Editing a minibinder against a bacterial fibronectin type-III domain-containing protein

The target is a bacterial fibronectin type-III domain-containing protein.

Target sequence: MRQNKVLTNYDRLNDHELSTLAGGVVLALTGNPNFPTPTPTLADFTALVDDYRVKLDVANRKGSTLDFSLKKEAKEALQIAMRKLSININLTADGNAPMLYSSGFPLGAQPQATQSPDRVLRVLVSDGRQSGQMRLDFEPVKKAREYEYQAGTKPEGSEEIVWGNILNTTTTRANVIPVTPDEIYYVRVRARNGKGIGDWSEVVSLRAR

Starting binder sequence: MKKEELFIKHNGKLYKFLAFKIPDPDDPDLDYLAIAEIVNGEIIPFAVESSDGNSIKPLTKEEFEELIKKN

In silico complex, binder last:
């Protein structure tokens, strides 16, 4: 590699990977004499990171389709800002490796994002074979060694889901969730391997029978 | 495939970049981001990166011009 550059393409990072990397960049650039005038400004970039993190937390707690859509929009805005900022950093450093290492952006060849499993898709909850049971099915995820899932309920008068214990499984079909009949249960799933944990699926719900 | 125009301020100067996201014709899970700076209409290649995080040899000016013509 003739000239050192930080990577500029972050479109494939999962939700947690983006949050972690972007936060690391904010920390690395705060008070950094190598990059006194970044573009986007550090203040504007930090605002995008904070907005994304709030919306990510809301999507993880409430899980509505709207909440996922708002998180997606914030994620896309942050990814564009990271592309612009990484190019600005490459221009400023002009191949100087110590300056580039100080930016918090990765130099090429070892992306951590590709080691975590993708988000679980096509999550379906249905009635179990017995009263007090629900059935969970989902699409298998490449690179997944196992899956974590949990069910939650909304307390009376609350819009927030109170999530139960995380359960583990290696199967993608016919997972049993114990439930109290006539309550609405919210369910989410994520894939896991030895390198990391994938993003939570979209939340699905069903009234238990 | 999408063409993006990026405007970046650096040391009081406004830089213009073009970026193209190019799918791999043989692997649906892989794409490339090809970037060039535009200076007074002249194309200066900047970078090519694969979506799995590798830096690749930049396109030549001629290769980038063909990409613009096709898109």
């Amino acid at each position: 590699m003739r000239q050192n550059k930080v990577l500029t393409n972050y479109d494939r990072l999962n939700d947690h990977e983006l949050s972690t990397l972007a936060g690391g960049v904010v920390l690395a650039l705060t008070g950094n004499p190598n990059f006194p005038t970044p573009t986007p400004t550090l203040a504007d970039f930090t605002a995008l990171v904070d907005d994304y993190r709030v919306k990510l937390d809301v999507a993880n707690r409430k899980g509505s389709t709207l909440d996922f859509s708002l998180k997606k929009e914030a994620k896309e805005a942050l990814q564009i800002a990271m592309r612009k900022l990484s190019i600005n950093i490459n221009l400023t450093a002009d191949g100087n490796a110590p300056m580039l290492y100080s930016s918090g952006f990765p130099l090429g060849a070892q992306p951590q994002a590709t080691q975590s499993p993708d988000r679980v898709l096509r999550v379906l909850v249905s009635d179990g074979r017995q009263s007090g049971q629900m059935r969970l099915d989902f699409e298998p995820v490449k690179k997944a060694r196992e899956y974590e899932y949990q069910a939650g309920t909304k307390p009376e008068g609350s819009e927030e889901i109170v999530w139960g214990n995380i359960l583990n499984t290696t199967t993608t079909r016919a997972n049993v969730i114990p439930v109290t009949p006539d309550e609405i249960y919210y369910v989410r799933v994520r894939a896991r391997n030895g390198k990391g944990i994938g993003d939570w699926s979209e939340v699905v719900s069903l009234r238990a029978r | 495939m999408k063409k993006e125009e990026l405007f970046i301020k650096h040391n009081g100067k406004l830089y213009k970049f073009l970026a193209f996201k190019i799918p791999d014709p043989d692997d649906p899970d892989l794409d490339y981001l090809a970037i060039a700076e535009i200076v007074n209409g002249e194309i200066i290649p900047f970078a090519v990166e694969s979506s799995d995080g590798n830096s690749i040899k930049p396109l030549t000016k001629e290769e980038f011009e063909e990409l613009i013509k096709k898109n």

All structures and outcomes here come from computation, not from measurement.

Trial 1 is D29Y+E49L. In a binder loop, Asp29 makes a backbone hydrogen bond to target Arg12, while Glu49 on strand 4 lies against target Leu7 and Thr8 and hydrogen-bonds to Thr8 and Asn9. With these edits, the complex is predicted to be far less stable than the starting one. The variant cannot be placed reliably. Leucine cannot replace the glutamate's hydrogen bonds, a plausible cause, though either edit could be responsible.

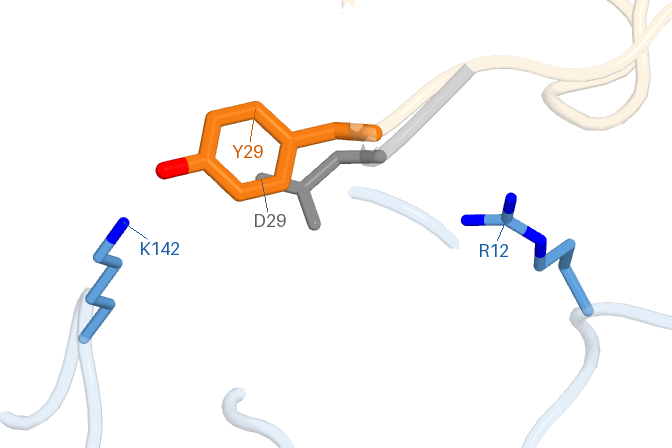
D29Y near target Arg12 and Lys142, overlaid on the earlier pose, with the old side chain gray, the new one orange and target residues blue. In every panel, a dashed line is a polar contact in that particular model; a bond that most other predictions lack is treated as absent in the text.

Trial 2 makes F17I+L30E in the starting design. Binder Phe17, on strand 2, rests on Ile87 and Leu91 of a target helix, and loop residue Leu30 only grazes target Arg12. This variant is predicted to bind much less tightly. No dependable pose emerges; I suspect lost hydrophobic packing, but the pair does not separate that from the added charge.

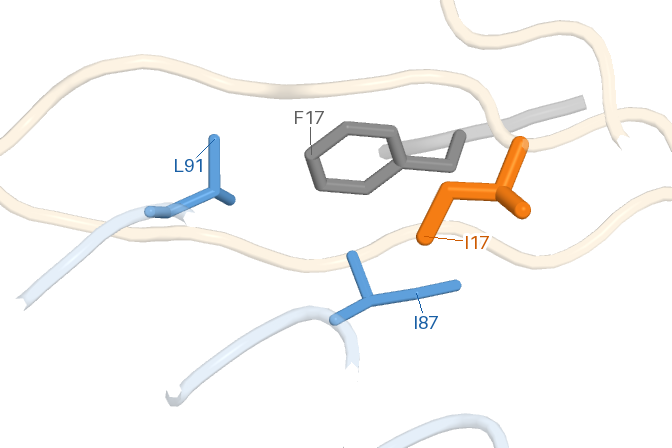
F17I beside target Ile87 and Leu91.

Trial 3, E4D+L30A, shortens binder Glu4 on strand 1, which forms a salt bridge with target Arg83, and trims Leu30 at the fringe of target Arg12. It yields a binder expected to grip far less firmly than the start. Its position is uncertain, but aspartate may be too short to keep the bridge. The alanine could also contribute.

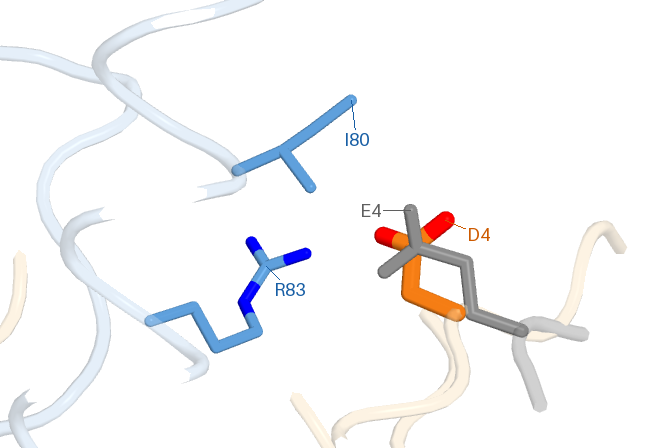
E4D near target Ile80 and Arg83, overlaid on the earlier pose.

Trial 4 is Y15L+I35L+G53F. Binder Tyr15 leans on target Leu91, Ile35 brushes target Thr8, and Gly53 on strand 5 pairs backbone to backbone with target Ala109. Predicted binding deteriorates sharply, leaving no trustworthy pose. A phenyl ring may not fit where glycine lets the backbones approach, although none of the edits is isolated.

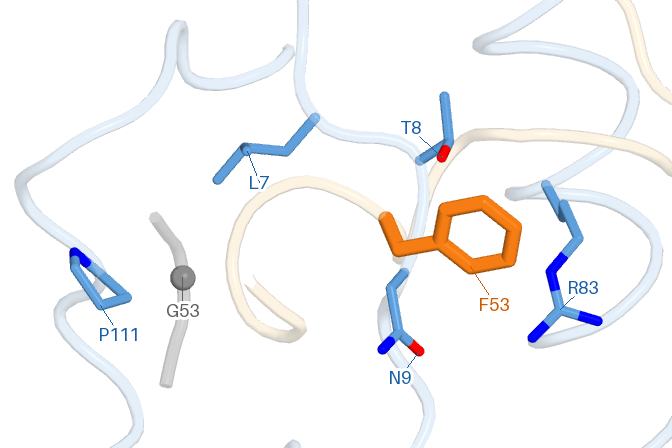
G53F overlaid on the earlier pose, with target Leu7, Thr8, Asn9, Arg83 and Pro111.

Trial 5, F17E+E49M+S51G, changes the binder's Phe17 against target Ile87 and Leu91, its Glu49 along target Leu7 to Asn9, and its loop residue Ser51 against target Arg12. Given these edits, the modelled complex is much less stable. There is no reliable geometry to inspect, but putting charge on a hydrophobic patch while taking a carboxylate from a polar site could hurt in both places.

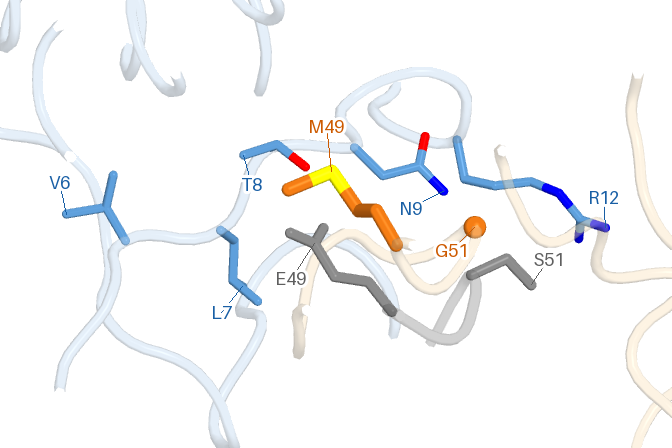
E49M+S51G overlaid on the earlier pose, near target Val6 to Asn9 and Arg12.

Trial 6 is F17I alone, replacing the binder ring that covers target Ile87 and Leu91. The variant is predicted to bind far less tightly than the start, which remains the best design so far. Again the binder finds no convincing placement, so this edit would suffice to explain trial 2. Hydrophobicity alone seems insufficient: the site probably needs the reach and broad face of phenylalanine.

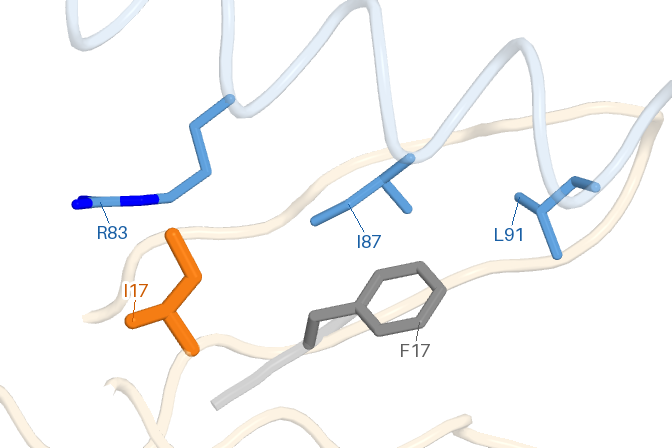
F17I overlaid on the earlier pose, with target Arg83, Ile87 and Leu91.

Trial 7, D52Y, replaces a binder loop aspartate that has no consistent partner on the target. It yields a firmer predicted grip and is carried forward. Tyr52 lies against target Lys195, and an aromatic ring along the lysine's aliphatic stem could explain the gain. Elsewhere, the backbone hydrogen bond to target Arg12 passes from binder Asp29 to Pro28, and binder Phe46 leaves target Lys5.

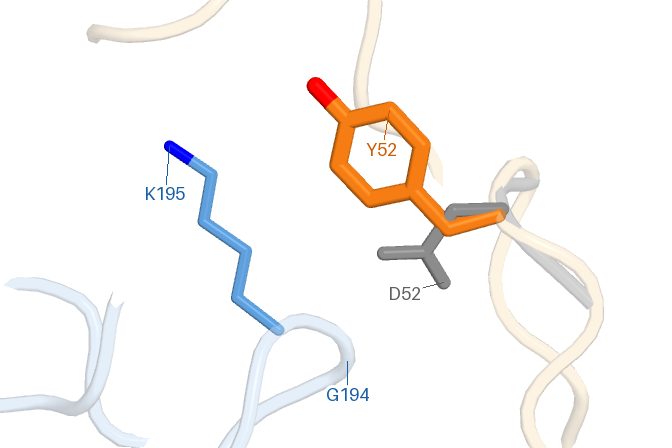
D52Y near target Gly194 and Lys195, with the old binder overlaid on the new pose.

Trial 8 adds F7D on binder strand 1, where Phe7 makes only glancing contact with target Lys84. Computed binding falls steeply against the best design so far, and the edit is dropped. Asp7 is just as peripheral, yet the binder loses contacts with target Lys5, Arg12 and Ala109. Local contacts do not explain this; perhaps the phenylalanine supports the binder's own fold.

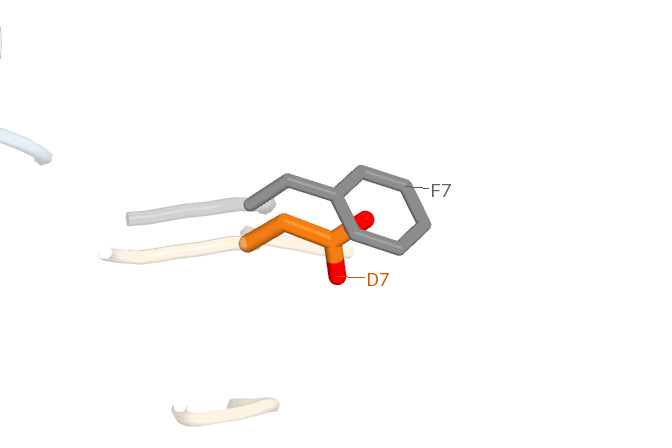
F7D, with no target residue close enough to draw.

Trial 9 is Y15R+P25E. Binder Tyr15, on strand 2, sits against target Leu91, and loop residue Pro25 has no lasting target contact. With this pair the complex is predicted to be far more stable, and both edits join D52Y. Arg15 still meets Leu91, presumably through its methylene groups, Glu25 finds no regular partner, and binder Phe46 returns to target Lys5. These modest changes do not readily explain so large a gain, and neither edit can be credited alone.

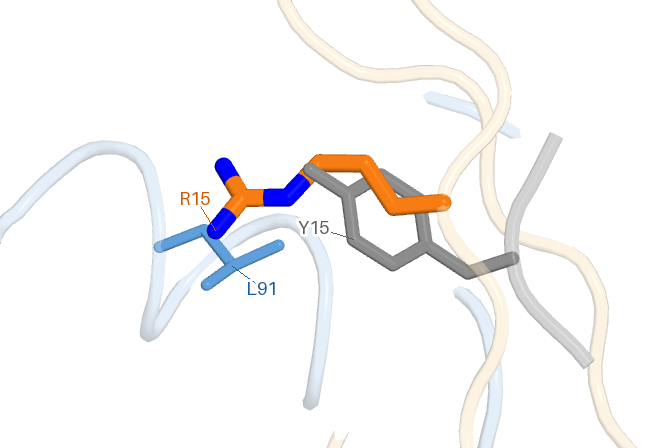
Y15R beside target Leu91.

Trial 10 is Y32V+L33E+E49K. On binder strand 3, Tyr32 skims target Arg145 and Leu33 rests on target Asn9, while Glu49 on the next strand hydrogen-bonds to target Thr8. The variant is expected to bind much less tightly than the best design so far and is set aside. Its pose is unresolved. Reversing the charge at position 49 is my first suspect, since lysine's side chain cannot accept hydrogen bonds, but the other edits may matter too.

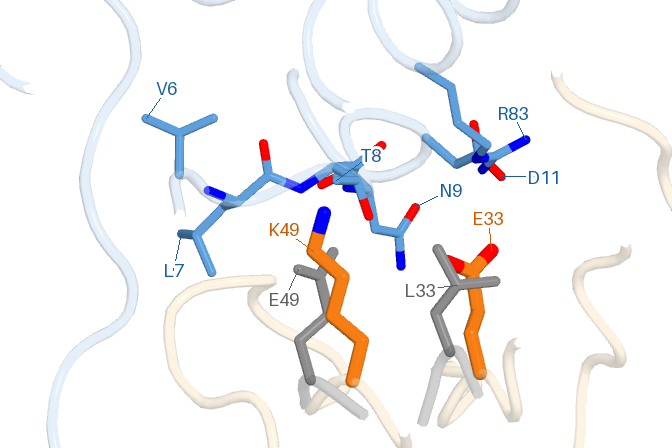
E49K+L33E overlaid on the earlier pose, near target Val6 to Asn9, Asp11 and Arg83.

Trial 11 is H10S+D31Y+N54I. Binder His10 contacts target Leu91 and hydrogen-bonds to target Thr92, Asp31 forms a salt bridge with target Arg12, and Asn54 lightly touches target Ala109 and Lys195. The resulting binder has a far weaker predicted grip and is not kept. Ser10 loses hold of the helix, Tyr31 lies against target Asn9 and Arg12 with a hydrogen bond to the former, and Ile54 meets target Pro111. Binder Phe46 also leaves target Lys5. The new contacts apparently cannot repay the loss of the histidine's interactions and the salt bridge.

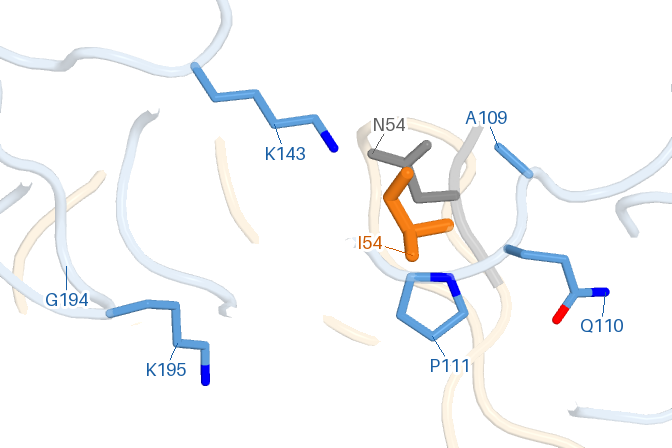
N54I with target Ala109, Gln110, Pro111 and Lys195 among the surrounding residues.

Trial 12, E4Y, replaces the binder glutamate that lies along target Arg83 and pairs with its charge. Predicted binding worsens greatly, so Glu4 stays. Tyr4 only brushes target Asp11 and Arg83, and binder Pro28 loses its hydrogen bond to target Arg12. Together with trial 3, this suggests that the position needs both negative charge and sufficient reach.

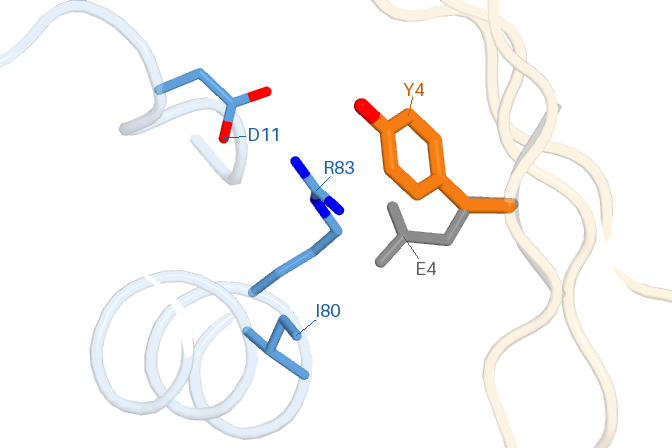
E4Y near target Asp11, Ile80 and Arg83.

Trial 13, A19S+Y52D, changes binder Ala19 on strand 2 and restores the original aspartate at position 52. In the best design so far, neither Ala19 nor Tyr52 touches the target consistently. With these edits the computed complex is much less stable, and the pair is discarded. Ser19 grazes target Arg83 and Asp52 has no regular partner. The binder shifts, gaining a salt bridge from its Asp26 to target Arg145 but losing contacts with target Lys5 and Arg12. That rearrangement may be the cost, though its cause is unclear.

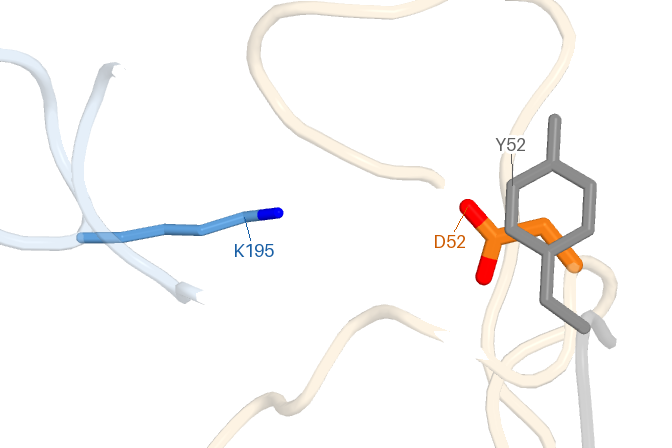
Y52D near target Lys195.

Trial 14 is L33D+V48L+Y52D. Binder Leu33 rests against target Asn9, while Val48 on strand 4 and Tyr52 lack persistent target contacts. This variant is predicted to bind more tightly and becomes the best design so far. Asp33 hydrogen-bonds to target Asn9 and forms a salt bridge with target Arg83; Leu48 and Asp52 remain unengaged. The pose shifts, adding a salt bridge from binder Asp24 to target Lys195 and hydrogen bonds from binder Phe46 and Ser51 to target Lys5 and Arg12, respectively. Binder Lys21 gives up its bridge to target Asp11 but escapes the like charge of Arg83.

Asp33 offers an attractive explanation, since a carboxylate suits an amide and an arginine better than leucine does, but it is not tested alone. The glutamate tried there in trial 10 came with other edits, including E49K, so it says little about the preferred length.

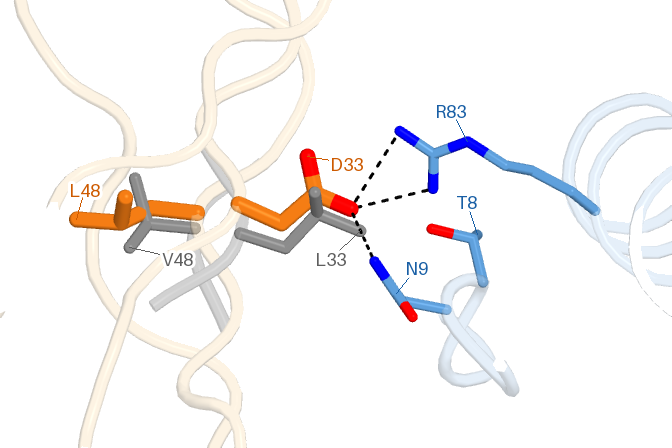
L33D+V48L with target Thr8, Asn9 and Arg83.

Trial 15 is R15L+E25K+E49V. Binder Arg15 contacts target Leu91, Glu25 has no settled partner, and Glu49 lies against target Leu7 and hydrogen-bonds to target Thr8. The edits yield a binder expected to grip far less firmly, and none is retained. It cannot be positioned with confidence. Every variant that replaces Glu49 has behaved this way, which implicates its hydrogen bonds, though always in company with other edits.

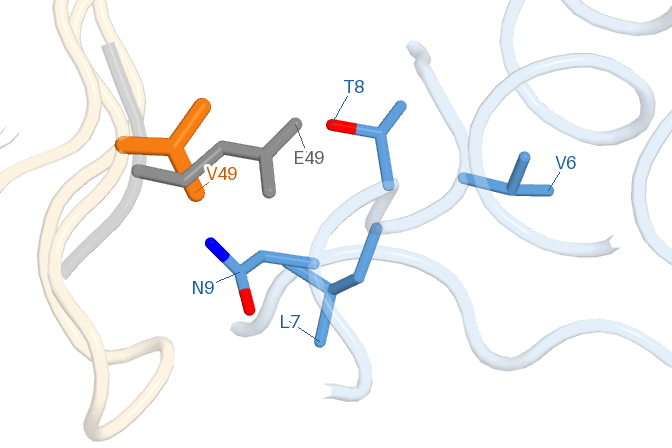
E49V overlaid on the earlier pose, beside target Val6, Leu7, Thr8 and Asn9.

Trial 16, E4Y+I56W, changes binder Glu4, the salt-bridge partner of target Arg83, and Ile56 on strand 5, which sits on target Pro111. Modelled binding deteriorates severely, and the best design so far stands. Tyr4 now hydrogen-bonds to Arg83, and Trp56 contacts target Gln115 instead of Pro111. A neutral hydrogen bond is probably a poor substitute for the charge pair, consistent with trial 12, and leaving the proline may add to the cost.

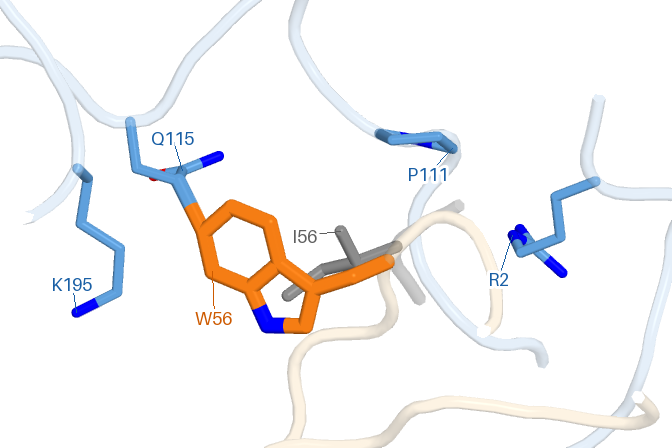
I56W with target Arg2, Pro111, Gln115 and Lys195.

Trial 17 is S55D on strand 5, where binder Ser55 fits against target Gly108 and pairs its backbone with target Ala109. With aspartate here, the complex is predicted to be far less stable, so serine stays. Asp55 still touches Gly108 and gains a salt bridge to target Arg2, but the backbone pairing disappears, as does the hydrogen bond from binder Phe46 to target Lys5. The likely lesson is that a new charge pair need not compensate for disturbed backbone hydrogen bonds.

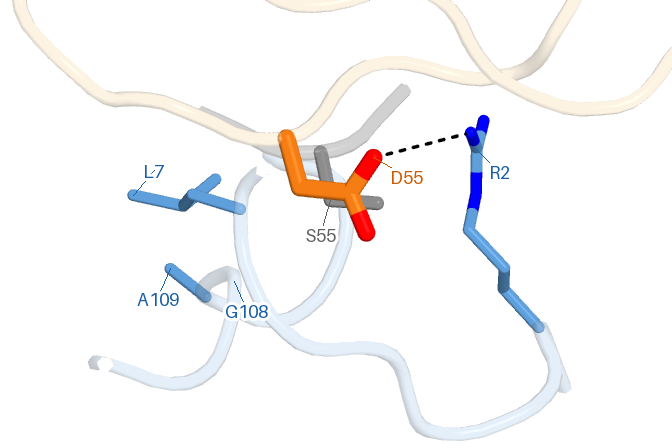
S55D near target Arg2, Leu7, Gly108 and Ala109.

The best design overall comes from trial 14 and carries Y15R+P25E+L33D+V48L, with position 52 back at its original aspartate. It is predicted to bind far better than the start, and its interface is modelled with confidence.

Final binder sequence: MKKEELFIKHNGKLRKFLAFKIPDEDDPDLDYDAIAEIVNGEIIPFALESSDGNSIKPLTKEEFEELIKKN

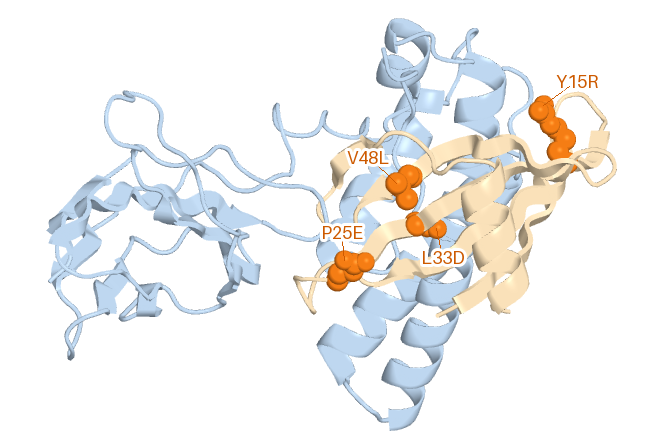
The whole final complex, with the target pale blue, the binder pale orange and side chains that differ from the start as orange spheres.

The predictions favor a binder that covers the target's helical patch around Ile87 and Leu91 with hydrophobic side chains: Ile8, Phe46 and especially the aromatic Phe17. Beside them, binder His10 hydrogen-bonds to target Thr92, and position 15 accommodates a long arginine against Leu91. Around this patch they favor well-placed binder carboxylates, with Glu4 and Asp33 facing target Arg83, Asp31 facing target Arg12, and Glu49 hydrogen-bonding to target Thr8. On strand 5 they favor the small Gly53 and Ser55, whose backbones pair with target Ala109, followed by Ile56 against target Pro111.

The clearest things to avoid, each predicted from a single edit to the binder, are isoleucine at 17, tyrosine at 4, and aspartate at 55 or at the seemingly peripheral position 7. Hydrophobic or positive replacements for Glu49 also look unfavorable, though that evidence comes from combined edits. Overall, the predictions favor adding complementary polar contacts while keeping the aromatic packing, the salt bridges to the target's Arg12 and Arg83, and the backbone pairing intact.